# A nanobody on the helices of a DUF892 family protein

## How the starting design sits

The target is a DUF892 family protein from Actinomycetota, and the binder is a nanobody. Every structure and outcome below is computed from a model's view of the interface; none is measured.

Target sequence: MNKIGLALRELYRAEEELADEYVKVGERLAAEHDIWYECKRFAEECHLHADAIRPVAARYEEQLAPADDSEVGETTTAALRHKLSELLGRRPESGLLLLRSLRQLYLQAQEVSFHWLIAGQLAQATRDQELLTLVDELHRETLTQIKWLKTQAKVASPQALVVGSRS

Starting design: EVQLAESGGGLVEPGGSLRLSCAASGRVSSFYAMGWGRQAPGKQRELVATIFRKGFTFYVDSVKGRFTISRDNAKNTVYLQMNSLKPEDTAVYYCNAKGFDDSFKRVDSWGQGTQVTVSS

Predicted structure:
């Protein structure tokens, strides 16, 4: 049994799920060009992170899924729900939908960051230089995503919760 | 829409060297990873080496210390320097490139392959 391999599997899963969420949010909020663009860029980062973890996990006897999105078993159902809610055309999203989307991304990005933290401790304890290099470079990118998400939430929340609450 | 042009394969004696190259083009914003896989007759394709846009490299254990992957970002070209070649390295070598297109769709493309044969 290799518990380090299992920890890397959890990091891999979290990165792939975050990538999927960035894609969904980017498509949902496509009228917000800046959000669409950053979501695309961050989804690419998450997939790069996941692909970089795979060979390291294999050294700990953990064979992770292929690079394509074959693990999105319920994406067809999620896609149908998303399509149904957006079927009547793309409209500017309400501020509440934006805030909920940002919250979800933020929580998932924090989960990824936590897994990187653990991976860094494992790399130091085992003197795994290859893993330590990944942690040093890729965790920083996740932290940048978190900072961006916090900034967007700070900008959006007064607009959605104060200005838009007069109904 | 992604095109991969491989070259550098051939016949070589055991202990010899070859350098494979692969140029990638197409409608993607960038390739975040490029690499090489190989398939020997009657066997499944296996990943040999990968290089990421960030410069990280990974190798399958059977080639560590003998093969070196590198890339030229300006030319979107990946190279595989193969030293100390063994008969078990005989296979068709395929270039791989990973990226995203303009619609957030993951692109994972393989080339046509180049034959490497190691025999006396």

The nanobody lies across a mostly helical surface of the target. In CDR3, F104 sits among the target's V23, G26, W36, C39 and K40, while R106 forms salt bridges with the target's E16 and D69. In CDR2, F52, F56 and F58 cover a patch that includes the target's L48, A52, L134 and L138, and K54 pairs with the target's E141. In CDR1, Y32 rests on the target's H47 and L48 and hydrogen-bonds to D51.

## CDR2 across the helices

Q: Tell me what S30A, F52Y and F58Q together do to predicted affinity for the target.

A: They raise it. Position 30, in CDR1, stays at the margin near the target's E44. In CDR2, Y52 still packs on L48 and A52 and adds a side-chain hydrogen bond to the backbone of A52. Q58 gives up F58's broad packing over A52, P55, E130 and L134, but it also bonds to A52's backbone. Polar side chains may suit this exposed backbone, though the edits can't be ranked separately. All three carry forward.

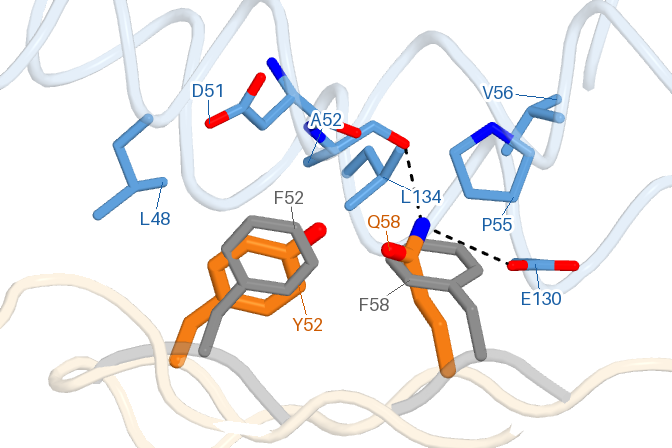
F58Q and F52Y near the target's L48, D51, A52 and P55, with the old side chains gray, the new ones orange and the target's residues blue. Here and below, any dashes link polar atoms that lie close in one sampled model; some don't hold up in repeat predictions, and the text doesn't count them.

Q: Does pairing K54N with F56I improve predicted binding to the target?

A: Yes. Both edits are in CDR2. K54 forms a salt bridge with the target's E141; N54 replaces it with a hydrogen bond and packs on L48. I56 leaves L48 and A52 but keeps L134 and L138, and adds E137. A compact greasy side chain may fit that leucine patch well, but the gain belongs to the pair. Both edits join the parent sequence.

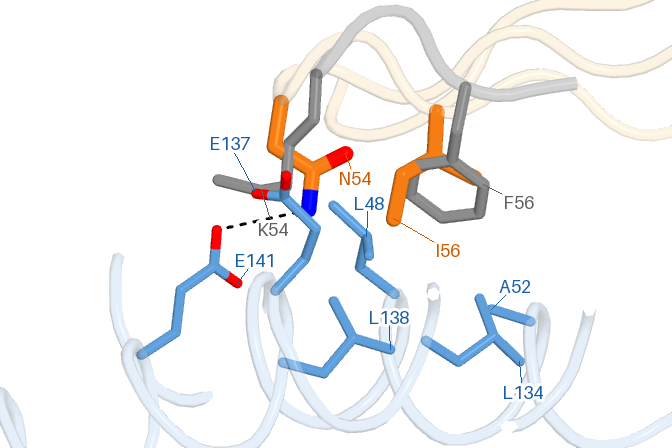
F56I and K54N near the target's L48, L134, E137, L138 and E141.

Q: How does the Q58L variant stack up against the parent sequence on predicted binding?

A: Behind it. L58 still packs on the target's A52 and P55, but the side-chain hydrogen bond to A52's backbone is gone. Leucine can't form one, which is the likeliest reason for the drop. New contacts elsewhere, including a salt bridge from the binder's K64 to the target's E130, don't make up for it. Q58 stays.

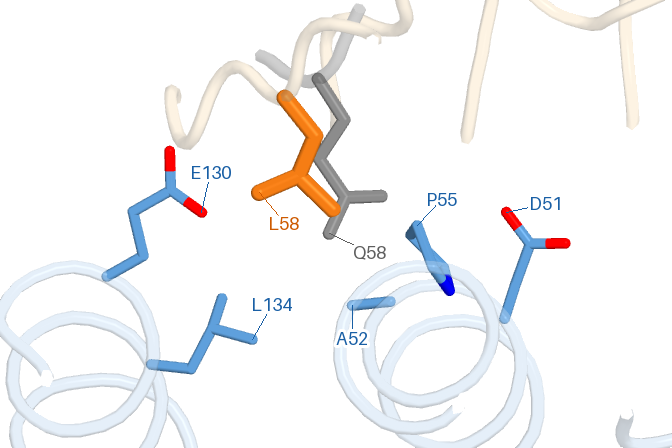
Q58L near the target's D51, A52, P55, E130 and L134.

## CDR3 around K40

Q: What's the predicted verdict on S103G?

A: Favourable: modelled binding improves. S103 sits in CDR3, close to the target's E27 but doing little there. G103 hydrogen-bonds to the target's K40 through its backbone, and the neighbouring D101 and D102 now do the same, while F100 loses its own such bond. With no side chain in the way, the loop may settle closer to K40. G103 carries forward.

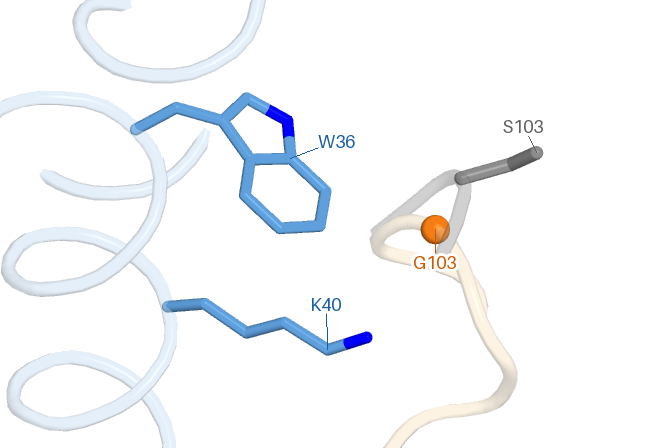
S103G near the target's W36 and K40.

Q: I'm worried N54Y with F104K might wreck predicted binding. Should I be?

A: Yes, it is predicted to worsen by a large margin. Y54 gains packing on the target's L134, E137 and L138 and keeps a hydrogen bond to E141. F104, however, had filled a pocket of V23, G26, E27, W36 and K40, and K104 finds no steady contact there. The whole pose shifts. A charged lysine is probably a poor substitute for an aromatic ring beside W36 and K40, but the variant doesn't isolate either edit. The parent sequence stands.

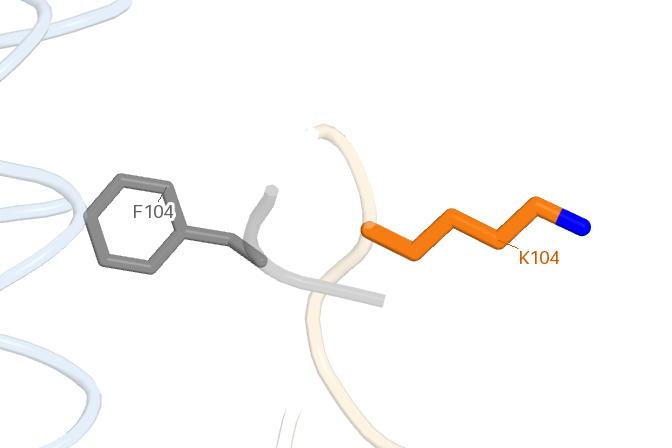
F104K, with the old binder laid onto the new pose and no target residue close enough to be drawn.

Q: Is the variant with N54Y, G103S and F104Y predicted to bind the target more strongly?

A: No, it appears to bind far more weakly. Y54 again reaches the target's E137 and L138 and bonds to E141. But S103 loses the backbone bond to K40, D102 loses its own, and Y104 keeps only K40 from F104's former surroundings. Serine's extra bulk may disturb the loop, though the blame can't be divided among three edits. None is kept.

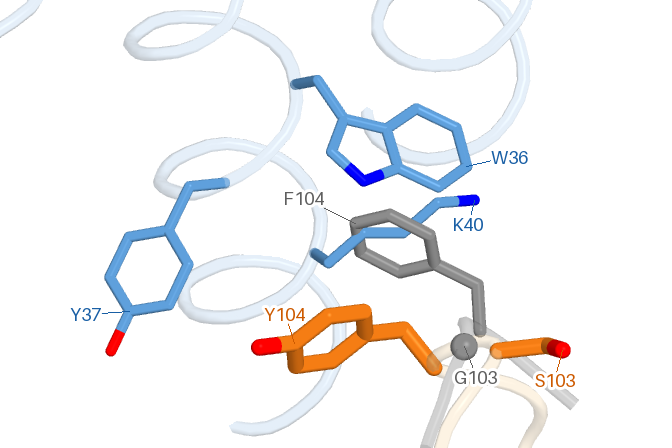
F104Y and G103S near the target's W36, Y37 and K40, with the old binder laid onto the new pose.

Q: Tell me what D102Y does to predicted affinity for the target.

A: It leaves it about unchanged. Before and after, residue 102 in CDR3 hydrogen-bonds to the target's K40 through its backbone. That probably explains the tolerance, since the side chain isn't making the contact. D102 stays in the parent sequence.

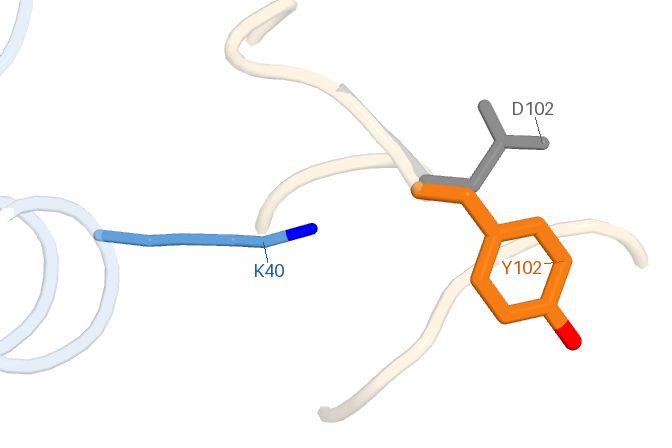
D102Y near the target's K40.

Q: Does F104Y, on its own, improve predicted binding to the target?

A: No, it's roughly neutral. Y104 keeps all of F104's packing, adds the target's C39, and forms side-chain hydrogen bonds to the backbone of W36 and K40. The cost of burying a polar hydroxyl may cancel what those bonds bring. This also suggests that F104Y alone doesn't account for the large loss when it came with N54Y and G103S. F104 stays.

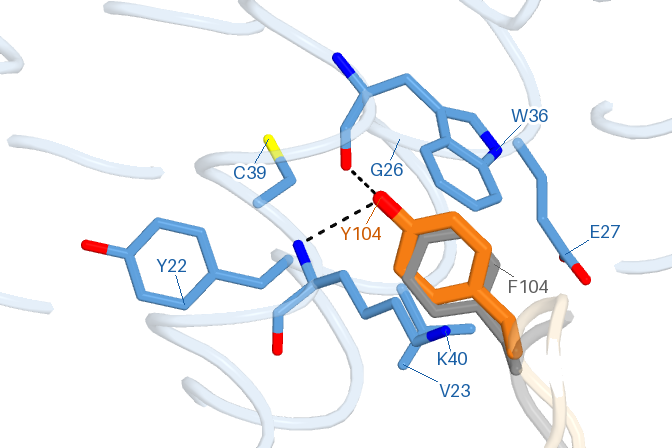
F104Y near the target's V23, G26, E27, W36, C39 and K40.

## The arginines and CDR1

Q: How does the variant with R53Y, G99M and R106S stack up against the parent sequence on predicted binding?

A: Far behind it. In the parent sequence, R53 in CDR2 bonds to the backbone of the target's R41 and forms a salt bridge with E44. R106 in CDR3 pairs with E16 and D68 and packs on H47, while G99 merely sits near E44. The model can't place the variant reliably, so its new contacts are unknown. Removing two positive charges that face acidic residues is a plausible cause. All three edits are dropped.

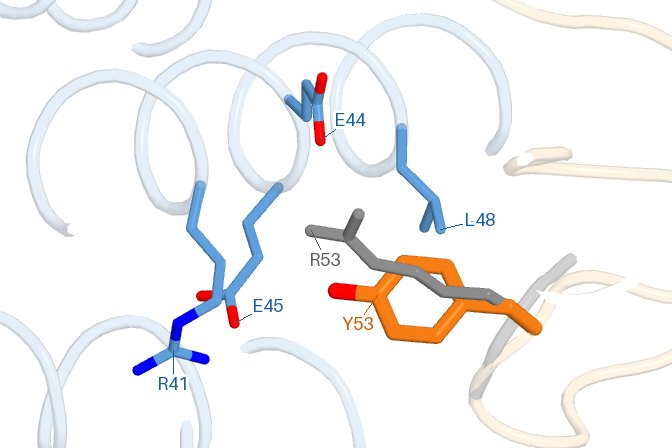
R53Y near the target's R41, E44, E45 and L48.

Q: What's the predicted verdict on R27Q, Q58Y and R106N together?

A: Unfavourable, with much weaker modelled binding. Residue 27, in CDR1, has no steady contact either way. Y58 packs on the target's P55 but loses the bond to A52's backbone. N106 only lingers near H47, D68 and D69, without R106's salt bridges to E16 and D68. Losing that charge may matter most, but the edits aren't separated. The parent sequence is unchanged.

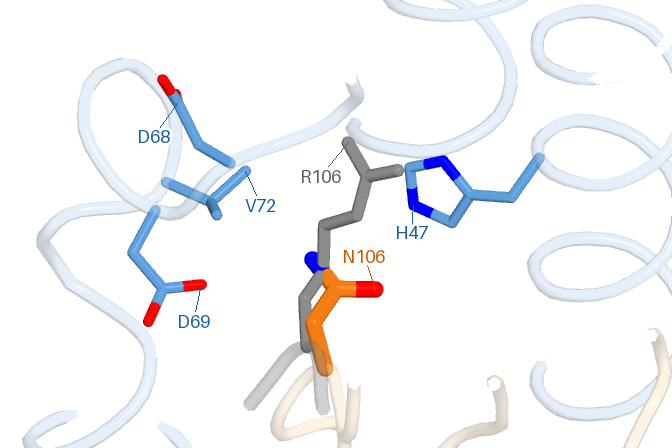
R106N near the target's H47, D68, D69 and V72, with the old binder laid onto the new pose.

Q: I'm worried Y32F, N54S and I56D might wreck predicted binding. Should I be?

A: Yes, a large loss is predicted. Y32 packs on the target's E44, H47 and L48 and bonds to D51; N54 bonds to E141; I56 packs on L134, E137 and L138. No trustworthy pose emerges for the variant, so what replaces these contacts is unclear. An aspartate set against leucines and the acidic E137 is a likely problem, though not a proven one. None of the edits is kept.

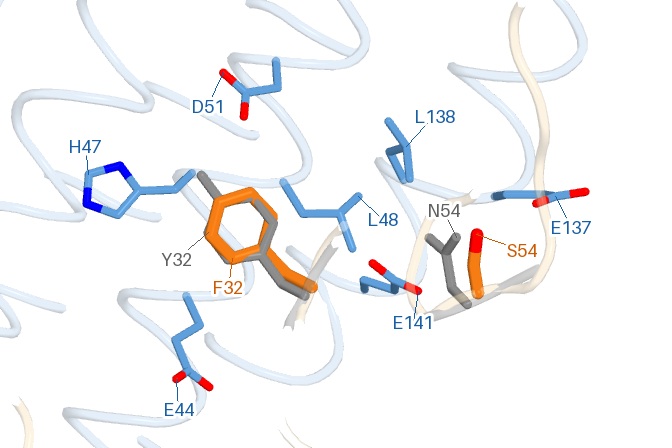
Y32F and N54S near the target's E44, H47, L48, D51 and E141, with the variant laid onto the earlier design's pose.

Q: Is the variant with R53Y and F104V predicted to bind the target more strongly?

A: No, it appears to bind far more weakly. Y53 packs on the target's L48 but loses R53's bond to R41's backbone and its salt bridge with E44. V104 comes only loosely near V23, E27 and G73, and D101 loses its backbone bond to K40. Valine is probably too small to fill the space F104 occupies, but R53Y may share the blame. Both are dropped.

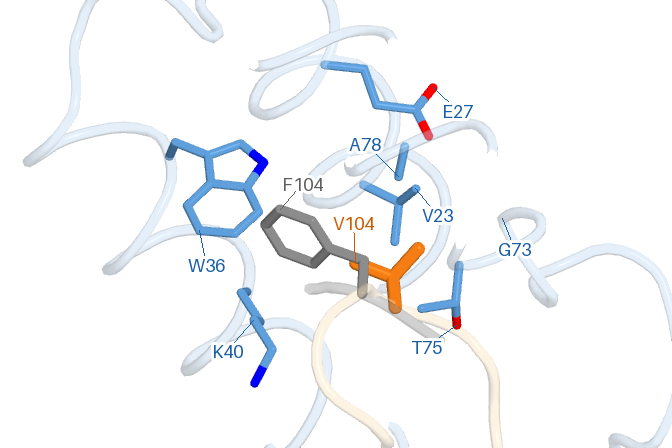
F104V near the target's V23, E27, W36, K40 and G73.

Q: Tell me what Y32F, K98Y and G103R together do to predicted affinity for the target.

A: They lower it by a large margin. F32 keeps its packing on the target's E44 but loses H47, L48 and the bond to D51. Y98 trades K98's salt bridge with D51 for a hydrogen bond. R103 makes no steady contact, so G103's backbone bond to K40 disappears. A bulky positive side chain near K40 is probably unwelcome, though no single edit can be blamed. The parent sequence holds.

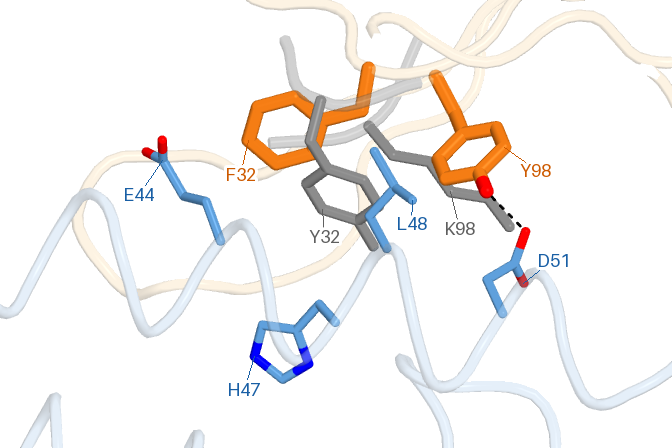
Y32F and K98Y near the target's E44, H47, L48 and D51.

## Back to the edges of CDR3 and CDR2

Q: Does K98N with D102W improve predicted binding to the target?

A: No, it's roughly neutral. N98 loses the salt bridge with the target's D51, and W102 keeps the backbone bond to K40. K98 also sits near the target's R54, so repulsion there may offset much of what the salt bridge gives. Two opposing effects could also be hiding each other. Neither edit is adopted.

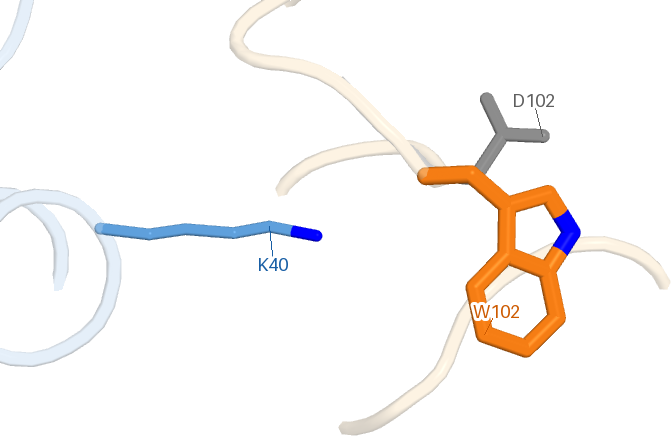
D102W near the target's K40.

Q: How does the N54V variant stack up against the parent sequence on predicted binding?

A: Behind it. V54 still packs on the target's L48 but loses the hydrogen bond to E141, which valine's side chain can't make. That is the simplest explanation, although R53 also loses its bond to R41's backbone and D101 its bond to K40. N54 stays.

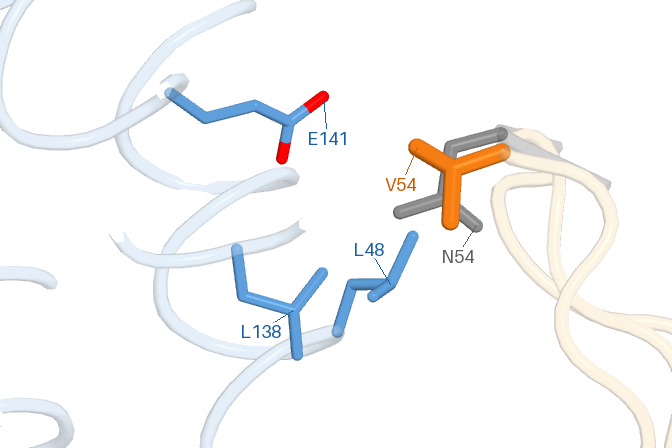
N54V near the target's L48, L138 and E141.

## The final design

The best design overall is the parent sequence as it stood after S103G. It carries S30A, F52Y, K54N, F56I, F58Q and S103G, and is predicted to bind far better than the starting design.

Final design: EVQLAESGGGLVEPGGSLRLSCAASGRVSAFYAMGWGRQAPGKQRELVATIYRNGITQYVDSVKGRFTISRDNAKNTVYLQMNSLKPEDTAVYYCNAKGFDDGFKRVDSWGQGTQVTVSS

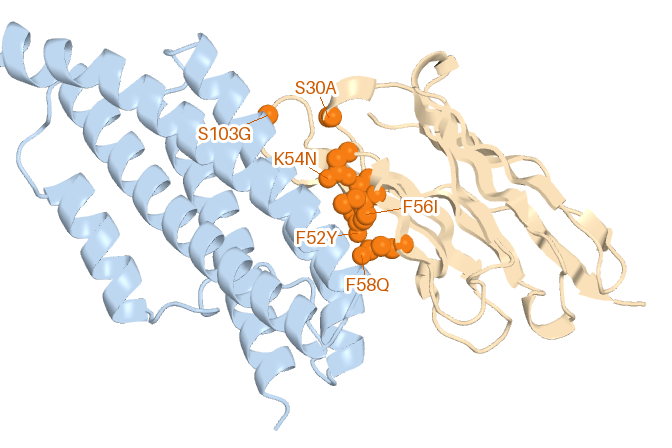
The whole final complex, with the target pale blue, the binder pale orange and the side chains that differ from the start shown as orange spheres.

## What this target wants from a binder

Q: Which positions carry the interface, and what does each need?

A: The predictions favor an aromatic ring at binder position 104, set in the pocket around the target's V23, W36 and K40. Phenylalanine and tyrosine come out level there, while lysine and valine appear only in variants that lose badly. Position 103 favors glycine, close to K40. Position 102 tolerates different side chains, because its contact comes from the backbone.

In CDR2, position 58 favors glutamine, which bonds to A52's backbone; leucine alone is worse. Position 54 favors asparagine, compact and able to bond to E141; valine alone is worse. Isoleucine at 56 suits the L134 and L138 patch, though its gain came alongside K54N.

Arginines at 53 and 106 face the target's acids, E44 for one and E16 and D68 for the other. Every variant that replaces either loses heavily, as does every variant with Y32F, but always with other edits present, so these lessons are less certain.

Q: What is best avoided?

A: The predictions disfavor trading a side chain that hydrogen-bonds for a purely greasy one at 54 or 58. They also advise caution about a charge at 104 or 56, bulk at 103, and the loss of positive charge at 53 or 106.